Biochemist: The target is a PadR N-terminal domain-containing transcription regulator from Eubacteriales, and the binder is a nanobody.

Target sequence: MARGKKSDKDSGHSFEDYFKRAASPMLVLYLLSEEPMYVYQMTQELERRSFGVYTLSLLYPVIYRLVDQGYLEEGDKQISPDNRVRQYYRITDAGREYLHSLFPRYLKLHQAVLDIMDAGTDLGGSNR

Starting nanobody: EVQLVESGGGLVQAGGSLRLSCVASGIISTKGFMAWYRQPPGNERDWVATILRDTGGYADSVKGRFTVSRDNAKNTLYLQMNSLEPEDTATYYCWDHKNQIWGQGTLVTVSS

Co-folded model of the target and the binder:
């Protein structure tokens, strides 16, 4: 079996899948910089804060990788407000440092995309 | 509506220290990202430091020498710069992500 062979799921047909794979680590770190959360809670916050745009994220692989990298750690299992036993996660000091490095890098890449798409346009006032 | 005004720049000898201030004339987010950037003469703006609530992050070139902080009561973001080097010479800009605004910049010149 080819390890890491996710080509069927990673066929390249979903722009959203590629984008979420890239962006979700930063967003998870940001949410957990506010407070510890369980996975379903993080999923709901992503959807709520994005007004429905950021839905159906596959967060478990992201979270497990961030834990393995030392950016998150498992917290206590606790009874959540909906009266269920949940595994909470928390950001580590290394995770906070990583988050701070990711955000300006994201902003730089985002601006670069906009600049490329505005190249050759010389319209007054409305051009960035 | 919101404006950011940096101050505290000037001429300093290598090894010296400066403290920059960024005062906001309106409401800035105490929960969101704010940042310091710098633009060396003839170059692009480079990230220097980020603050999110009470935690800061730093570019490798300034880590250990610069400290970002904020005073919410004074609506002010600070950058403490120690052990300054000639390569730190730049115009320093404050950035507020919530409002998507820059300050006017303050010039720091580090002489050898």
């Amino acid at each position: 079996m080819a390890r890491g062979k996710k080509s069927d799921k990673d066929s390249g047909h979903s722009f959203e899948d590629y984008f979420k794979r890239a962006a979700s680590p930063m967003l998870v770190l940001y949410l957990l910089s506010e407070e510890p959360m369980y996975v379903y809670q993080m999923t709901q916050e992503l959807e709520r804060r994005s007004f429905g745009v950021y839905t159906l994220s596959l967060l478990y692989p992201v979270i497990y990788r961030l834990v393995d990298q030392g950016y998150l750690e498992e917290g206590d299992k606790q009874i959540s407000p909906d009266n269920r036993v949940r595994q909470y996660y928390r950001i580590t000091d290394a995770g906070r440092e990583y988050l701070h490095s990711l955000f300006p890098r994201y902003l730089k890449l985002h601006q670069a995309v906009l600049d490329i798409m505005d190249a050759g346009t010389d319209l007054g006032g409305s051009n960035r | 509506e919101v404006q950011l005004v940096e101050s505290g720049g000037g001429l300093v000898q290598a090894g010296g220290s400066l403290r920059l201030s960024c005062v906001a004339s309106g409401i800035i987010s105490t929960k969101g990202f704010m940042a310091w950037y710098r633009q060396p003469p003839g170059n692009e703006r480079d990230w220097v430091a980020t603050i999110l609530r009470d935690t800061g992050g730093y570019a490798d070139s300034v880590k250990g020498r610069f400290t970002v902080s904020r005073d919410n009561a004074k609506n002010t973001l600070y950058l403490q710069m120690n052990s300054l080097e000639p390569e730190d010479t730049a115009t320093y800009y404050c950035w507020d992500h919530k409002n998507q605004i820059w300050g006017q910049g303050t010039l720091v010149t580090v002489s050898s």

Where do they meet?

Structural biologist: On a helical surface of the target that includes Y30, L99, H100, F103 and P104, along with polar S33 and charged E34, R96 and E97. All structures and outcomes here are computed predictions rather than measurements, and real binding may differ.

Numbering runs sequentially along each chain, not by an antibody scheme. The binder's F33, in CDR1, rests against target Y30, L99 and F103. In CDR2, T50, T55 and G57 engage target H100, L52 touches Y30, and R53 forms a salt bridge with E34. From CDR3, H97 meets target F103. Framework W47 lies against target H100 and P104, while framework K63 pairs with target E97.

Biochemist: Each trial makes substitutions in the best binder so far, the incumbent. Does the F33->Y variant hold on to the target more tightly?

Structural biologist: Seemingly not; its predicted grip loosens greatly. Phenylalanine lies against target Y30, L99 and F103, whereas the tyrosine variant cannot be placed reliably. The added hydroxyl may be costly to bury among these largely nonpolar side chains.

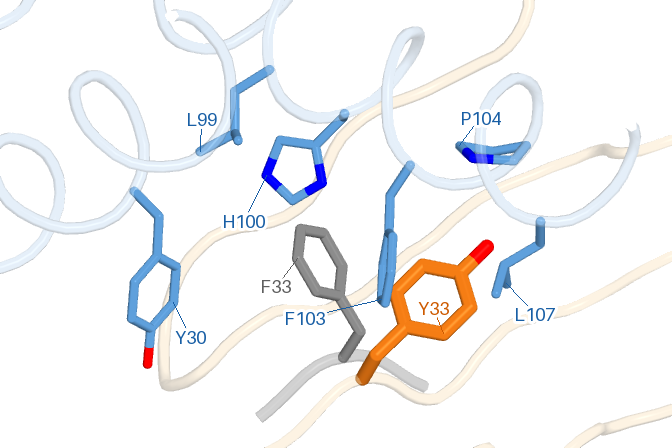
F33->Y is shown near target Y30, L99 and F103, with the old side chain gray, the new one orange and target residues blue. Throughout, dashed lines are the polar contacts of just the one model drawn; only those that persist from model to model count as bonds in the text.

Biochemist: Tell me if L52->I with G57->I compromises binding.

Structural biologist: Yes, predicted binding is severely compromised. In the incumbent's CDR2, L52 touches target Y30 and the G57 backbone hydrogen-bonds to target H100. The variant has no dependable pose, and the effects of reshaping the leucine and replacing the flexible glycine cannot be separated.

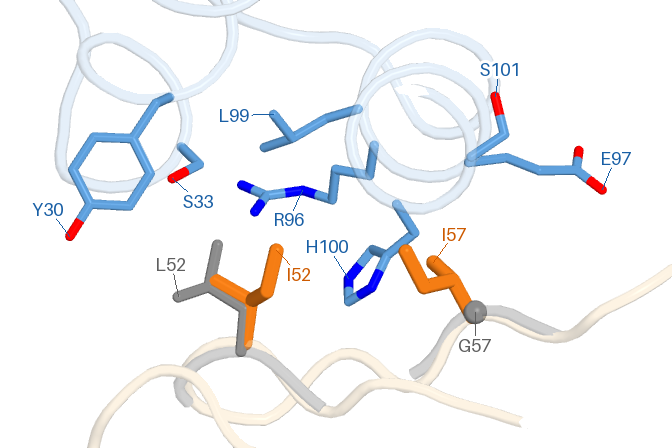
L52->I and G57->I are laid onto the earlier design's pose, near target Y30, E97 and H100.

Biochemist: Should F33->I with T50->S be considered a gain-of-binding variant?

Structural biologist: No, it is predicted to lose much of its binding. It gives up the aromatic ring facing target Y30, L99 and F103, and trims a methyl group from the CDR2 residue touching target H100. Either could leave a gap, but the pose is too uncertain to tell.

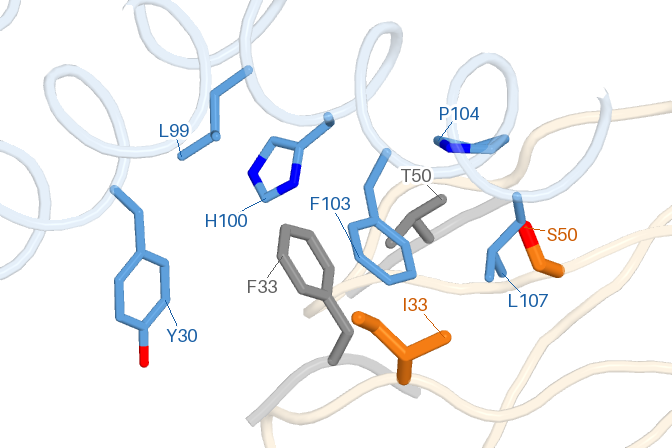
F33->I and T50->S appear with target Y30, L99, H100 and F103.

Biochemist: Does G56->R, in CDR2, give a tighter hold?

Structural biologist: Seemingly not; the modelled grip loosens. Both glycine and arginine only graze target H100, so the contacts don't explain it. The loop may need glycine's backbone freedom.

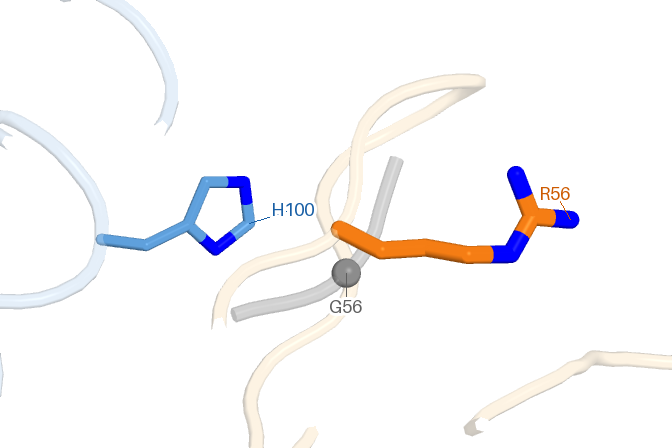
G56->R is shown beside target H100.

Biochemist: Tell me if T55->D compromises binding.

Structural biologist: It doesn't; it strengthens predicted binding and becomes the incumbent. Aspartate keeps this CDR2 position's hydrogen bonds to target H100, including the backbone one, and adds contact with target R96. Binder R53 also gains a hydrogen bond to target S33. A negative side chain plausibly suits the nearby arginine, although no salt bridge is evident between them.

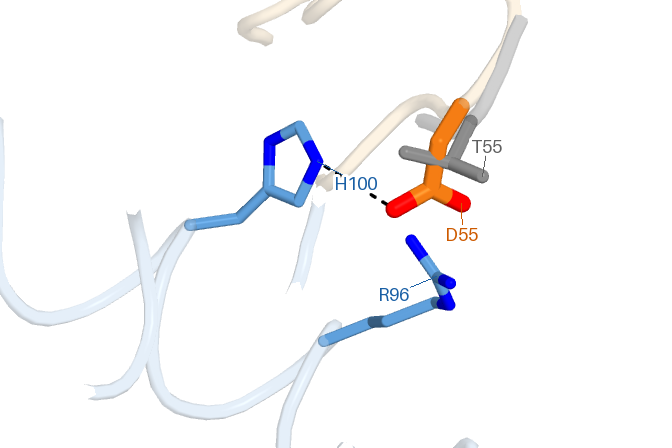
T55->D appears with target R96 and H100.

Biochemist: Should R53->P count as a gain of binding?

Structural biologist: No, the computed loss is large. The CDR2 arginine hydrogen-bonds to the backbone and side chain of target S33 and leans on E34, despite lying near the like-charged target R96. With proline, no trustworthy complex emerges. Proline cannot donate hydrogen bonds and may also distort the loop.

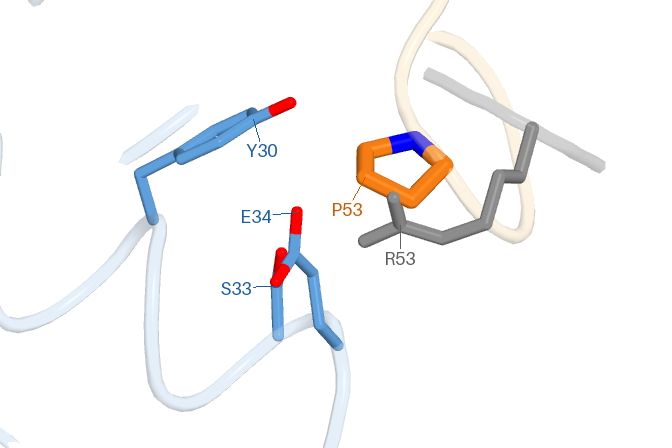
R53->P is shown near target Y30, S33 and E34.

Biochemist: Does the variant with L52->I and G57->K hold on more tightly?

Structural biologist: Seemingly not; its expected grip is far looser. Without a reliable pose, I can't follow what becomes of the CDR2 contacts with target Y30 and H100. Both this pair and the earlier one contain L52->I, so the blame cannot be pinned on losing glycine.

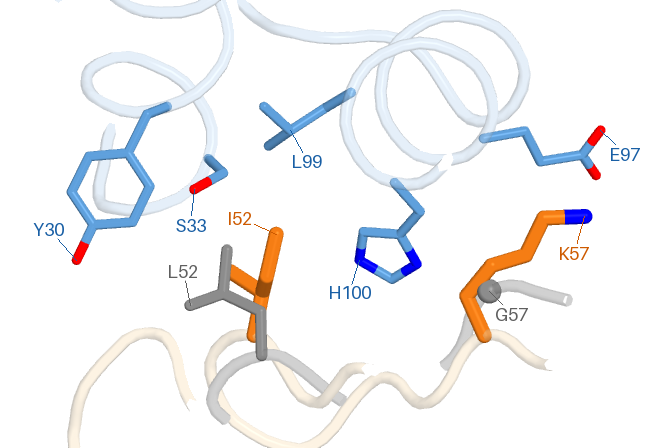
L52->I and G57->K appear with target Y30, E97 and H100.

Biochemist: Tell me if F33->R with H97->V compromises binding.

Structural biologist: Yes, binding is compromised in the prediction. Arginine in CDR1 still reaches target F103 but loses Y30 and L99, while valine in CDR3 touches F103 as histidine does. Binder D55 gains packing against target H100, but the G57 backbone bond to it disappears. A charge probably suits the nonpolar patch poorly, though valine may contribute to the loss.

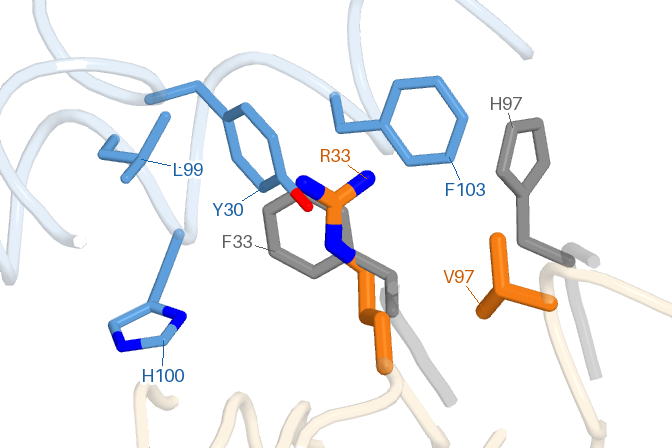
F33->R and H97->V are shown with target Y30, L99, H100 and F103.

Biochemist: Should R53->N be considered a gain-of-binding variant?

Structural biologist: No, it loses predicted binding. Arginine hydrogen-bonds to target S33 and rests against E34, whereas asparagine merely brushes S33. Its amide can form hydrogen bonds, but the side chain seems too short to make them here.

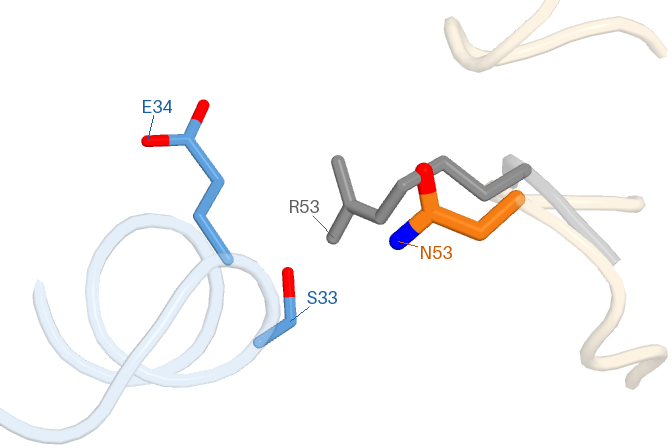
R53->N appears beside target S33 and E34.

Biochemist: With D55 now in the binder, does F33->Y tighten the hold?

Structural biologist: Seemingly not; the modelled grip again loosens sharply. This time there is a pose to inspect: tyrosine retains target F103 but loses Y30 and L99, and binder D55 slips off target R96. Since the only addition is a hydroxyl, I infer that the patch tolerates it poorly at the ring's tip.

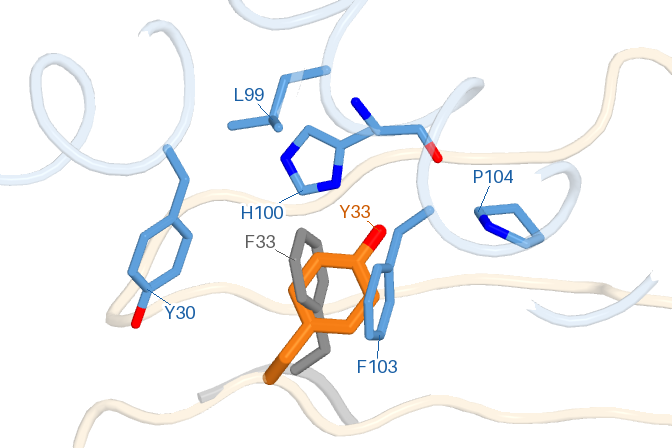
F33->Y is shown with target Y30, L99, H100 and F103.

Biochemist: Tell me if D55->S compromises binding.

Structural biologist: No, predicted binding stays about the same, and the incumbent keeps D55. Serine preserves the hydrogen bonds to target H100, although contact with R96 goes, as do binder R53's bonds to target S33. The contacts don't show why those losses cost so little.

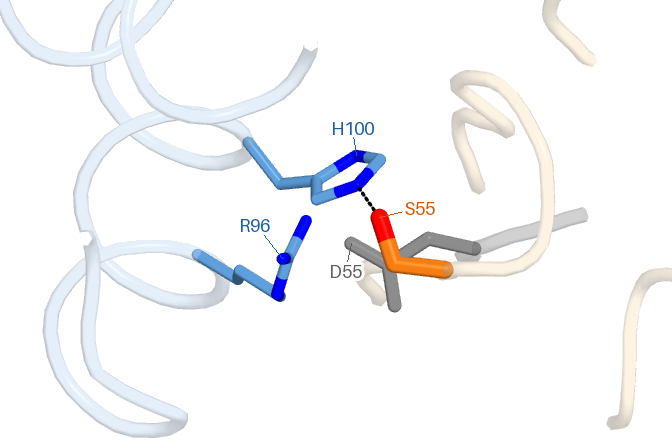
D55->S appears with target R96 and H100.

Biochemist: Should F33->W be considered a gain-of-binding variant?

Structural biologist: Yes, it gains predicted binding, and W33 joins D55 in the incumbent. Tryptophan keeps the contacts with target Y30, L99 and F103 and extends to H100. Its broader ring system probably covers the patch more fully, without tyrosine's projecting hydroxyl.

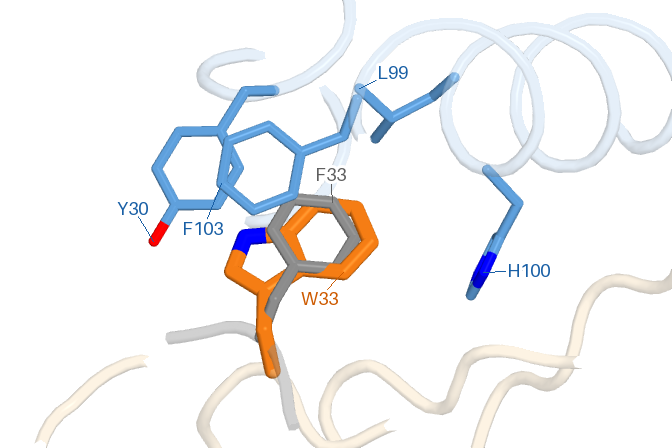
F33->W is shown with target Y30, L99, H100 and F103.

Biochemist: Does I51->S with G56->L hold the target more tightly?

Structural biologist: Seemingly not; the computed grip is much weaker. Both CDR2 positions only skim target H100, before and after. Nearby, however, binder D55 loses its hydrogen bonds to H100 while gaining a salt bridge with target R96. One or both substitutions may reshape the loop, at a cost the new charge pair doesn't repay.

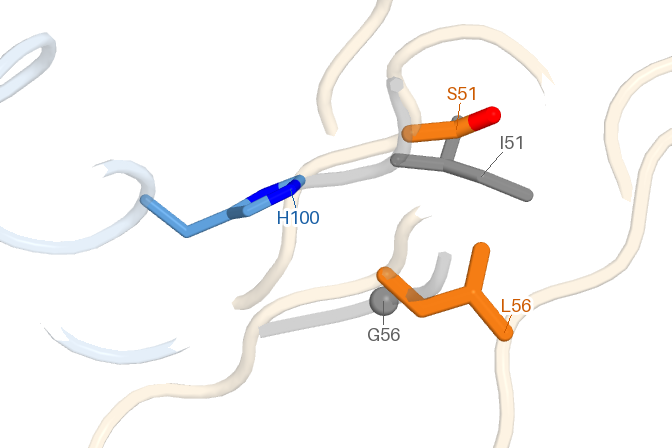
I51->S and G56->L appear beside target H100.

Biochemist: Tell me if G57->N with H97->M compromises binding.

Structural biologist: Yes, binding is expected to suffer badly. The incumbent's G57 backbone bonds to target H100 and its H97 touches target F103, but the variant finds no convincing placement. A side chain at binder position 57 might obstruct the backbone's approach, though methionine's share is unknown.

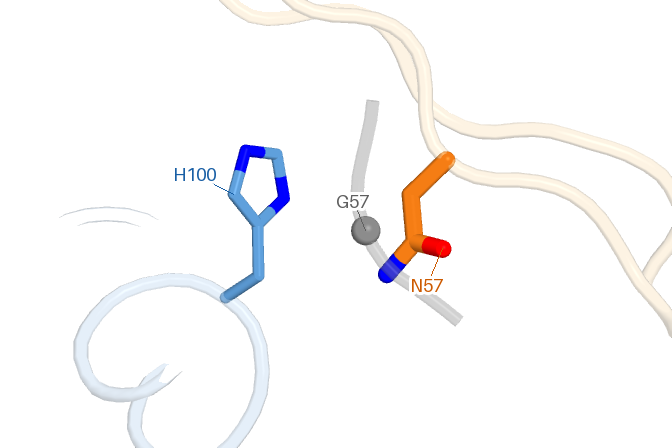
G57->N is shown beside target H100.

Biochemist: With W33 in the binder, should D55->S count as a gain of binding?

Structural biologist: No, the predicted loss is large. Serine again keeps the bonds to target H100 and gives up R96. Binder W47 also loses contact with target S101, while binder R45 and W95 pick up target N127 and L123, respectively, near the chain's end. That may reflect a shifted fit. A substitution that looks neutral alongside F33 can thus look costly alongside W33.

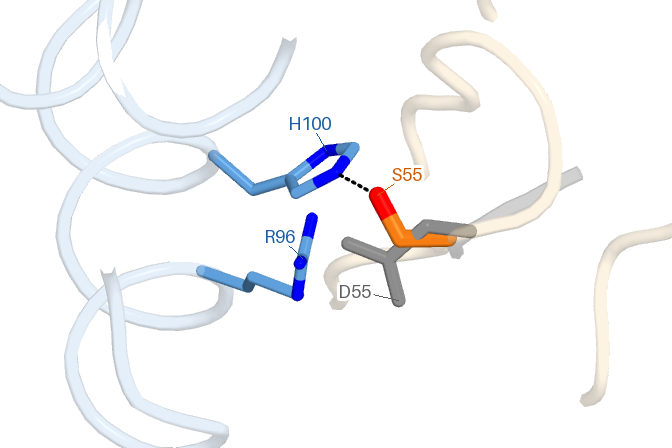
D55->S is shown near target R96 and H100.

Biochemist: Does L52->G with G57->Q give a tighter hold?

Structural biologist: Seemingly not; the predicted grip weakens drastically, leaving no credible pose. One substitution removes the side chain resting on target Y30, and the other adds bulk where the binder's backbone meets target H100. Either could be responsible.

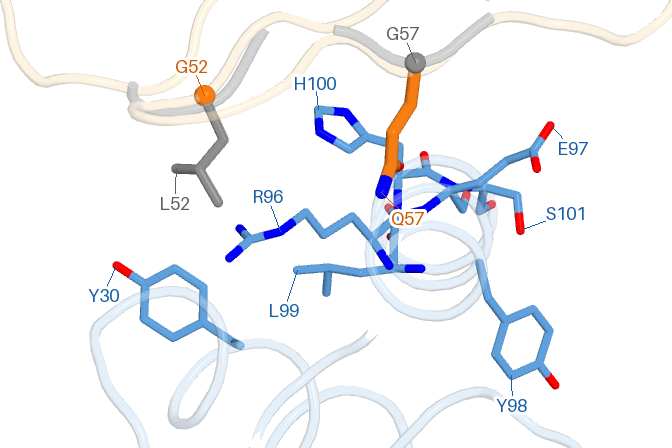
L52->G and G57->Q are laid onto the earlier design's pose, near target Y30, R96 and H100.

Biochemist: Tell me if M34->R with H97->F compromises binding.

Structural biologist: It doesn't; modelled binding strengthens, and both substitutions enter the incumbent. Binder position 34, in CDR1, makes no consistent target contact as either residue. In CDR3, phenylalanine takes over histidine's contact with target F103, and binder W95 now touches F103 too. Better aromatic packing is a plausible reason, but neither substitution is tested alone, so an indirect effect of R34 remains possible.

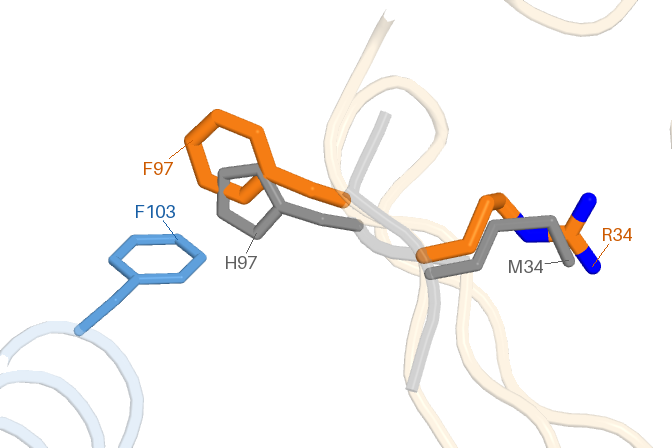
M34->R and H97->F appear with target F103.

Biochemist: Which design comes out best overall?

Structural biologist: The one carrying F33->W, M34->R, T55->D and H97->F. Its predicted binding is far better than the starting nanobody's, and its interface is modelled with confidence.

Final nanobody: EVQLVESGGGLVQAGGSLRLSCVASGIISTKGWRAWYRQPPGNERDWVATILRDDGGYADSVKGRFTVSRDNAKNTLYLQMNSLEPEDTATYYCWDFKNQIWGQGTLVTVSS

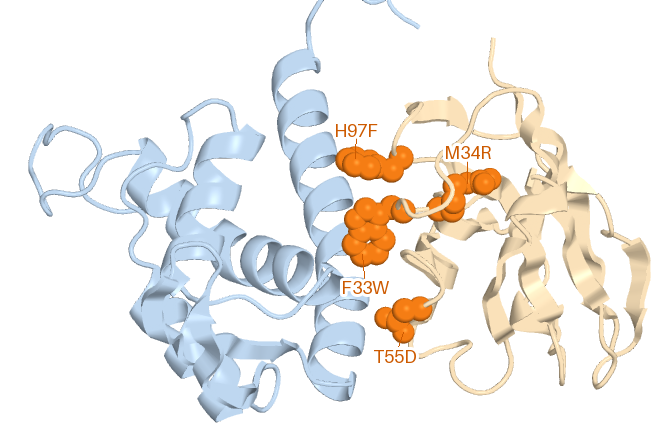
The whole final complex shows the target in pale blue and the binder in pale orange, with side chains that differ from the start as orange spheres.

Biochemist: What does this target want from a binder?

Structural biologist: The predictions favor aromatic cover for its nonpolar patch. Tryptophan is the best residue tried at binder position 33, spanning target Y30, L99, H100 and F103. Binder F97, favored in combination with R34, also meets F103, and binder W95 covers target F103 and L107.

They also favor a CDR2 that hydrogen-bonds to target H100 through T50, D55 and the G57 backbone, with the aspartate reaching target R96 as well. Binder position 53 seems to need a long hydrogen-bond donor, with arginine engaging target S33 and E34. Binder L52 stays against target Y30. Framework W47 lies on target H100, S101 and P104, and framework K63 pairs with target E97, though no trial tests those two.

The predictions argue against tyrosine at binder position 33, proline or asparagine at 53, arginine at 56, and serine at 55 once W33 is present. Isoleucine or arginine at 33, and replacements of I51, L52 or G57, also fare poorly, but are tried only in paired substitutions. The favored course is to keep CDR2's glycines and hydrogen bonds while broadening the aromatic contact around target F103.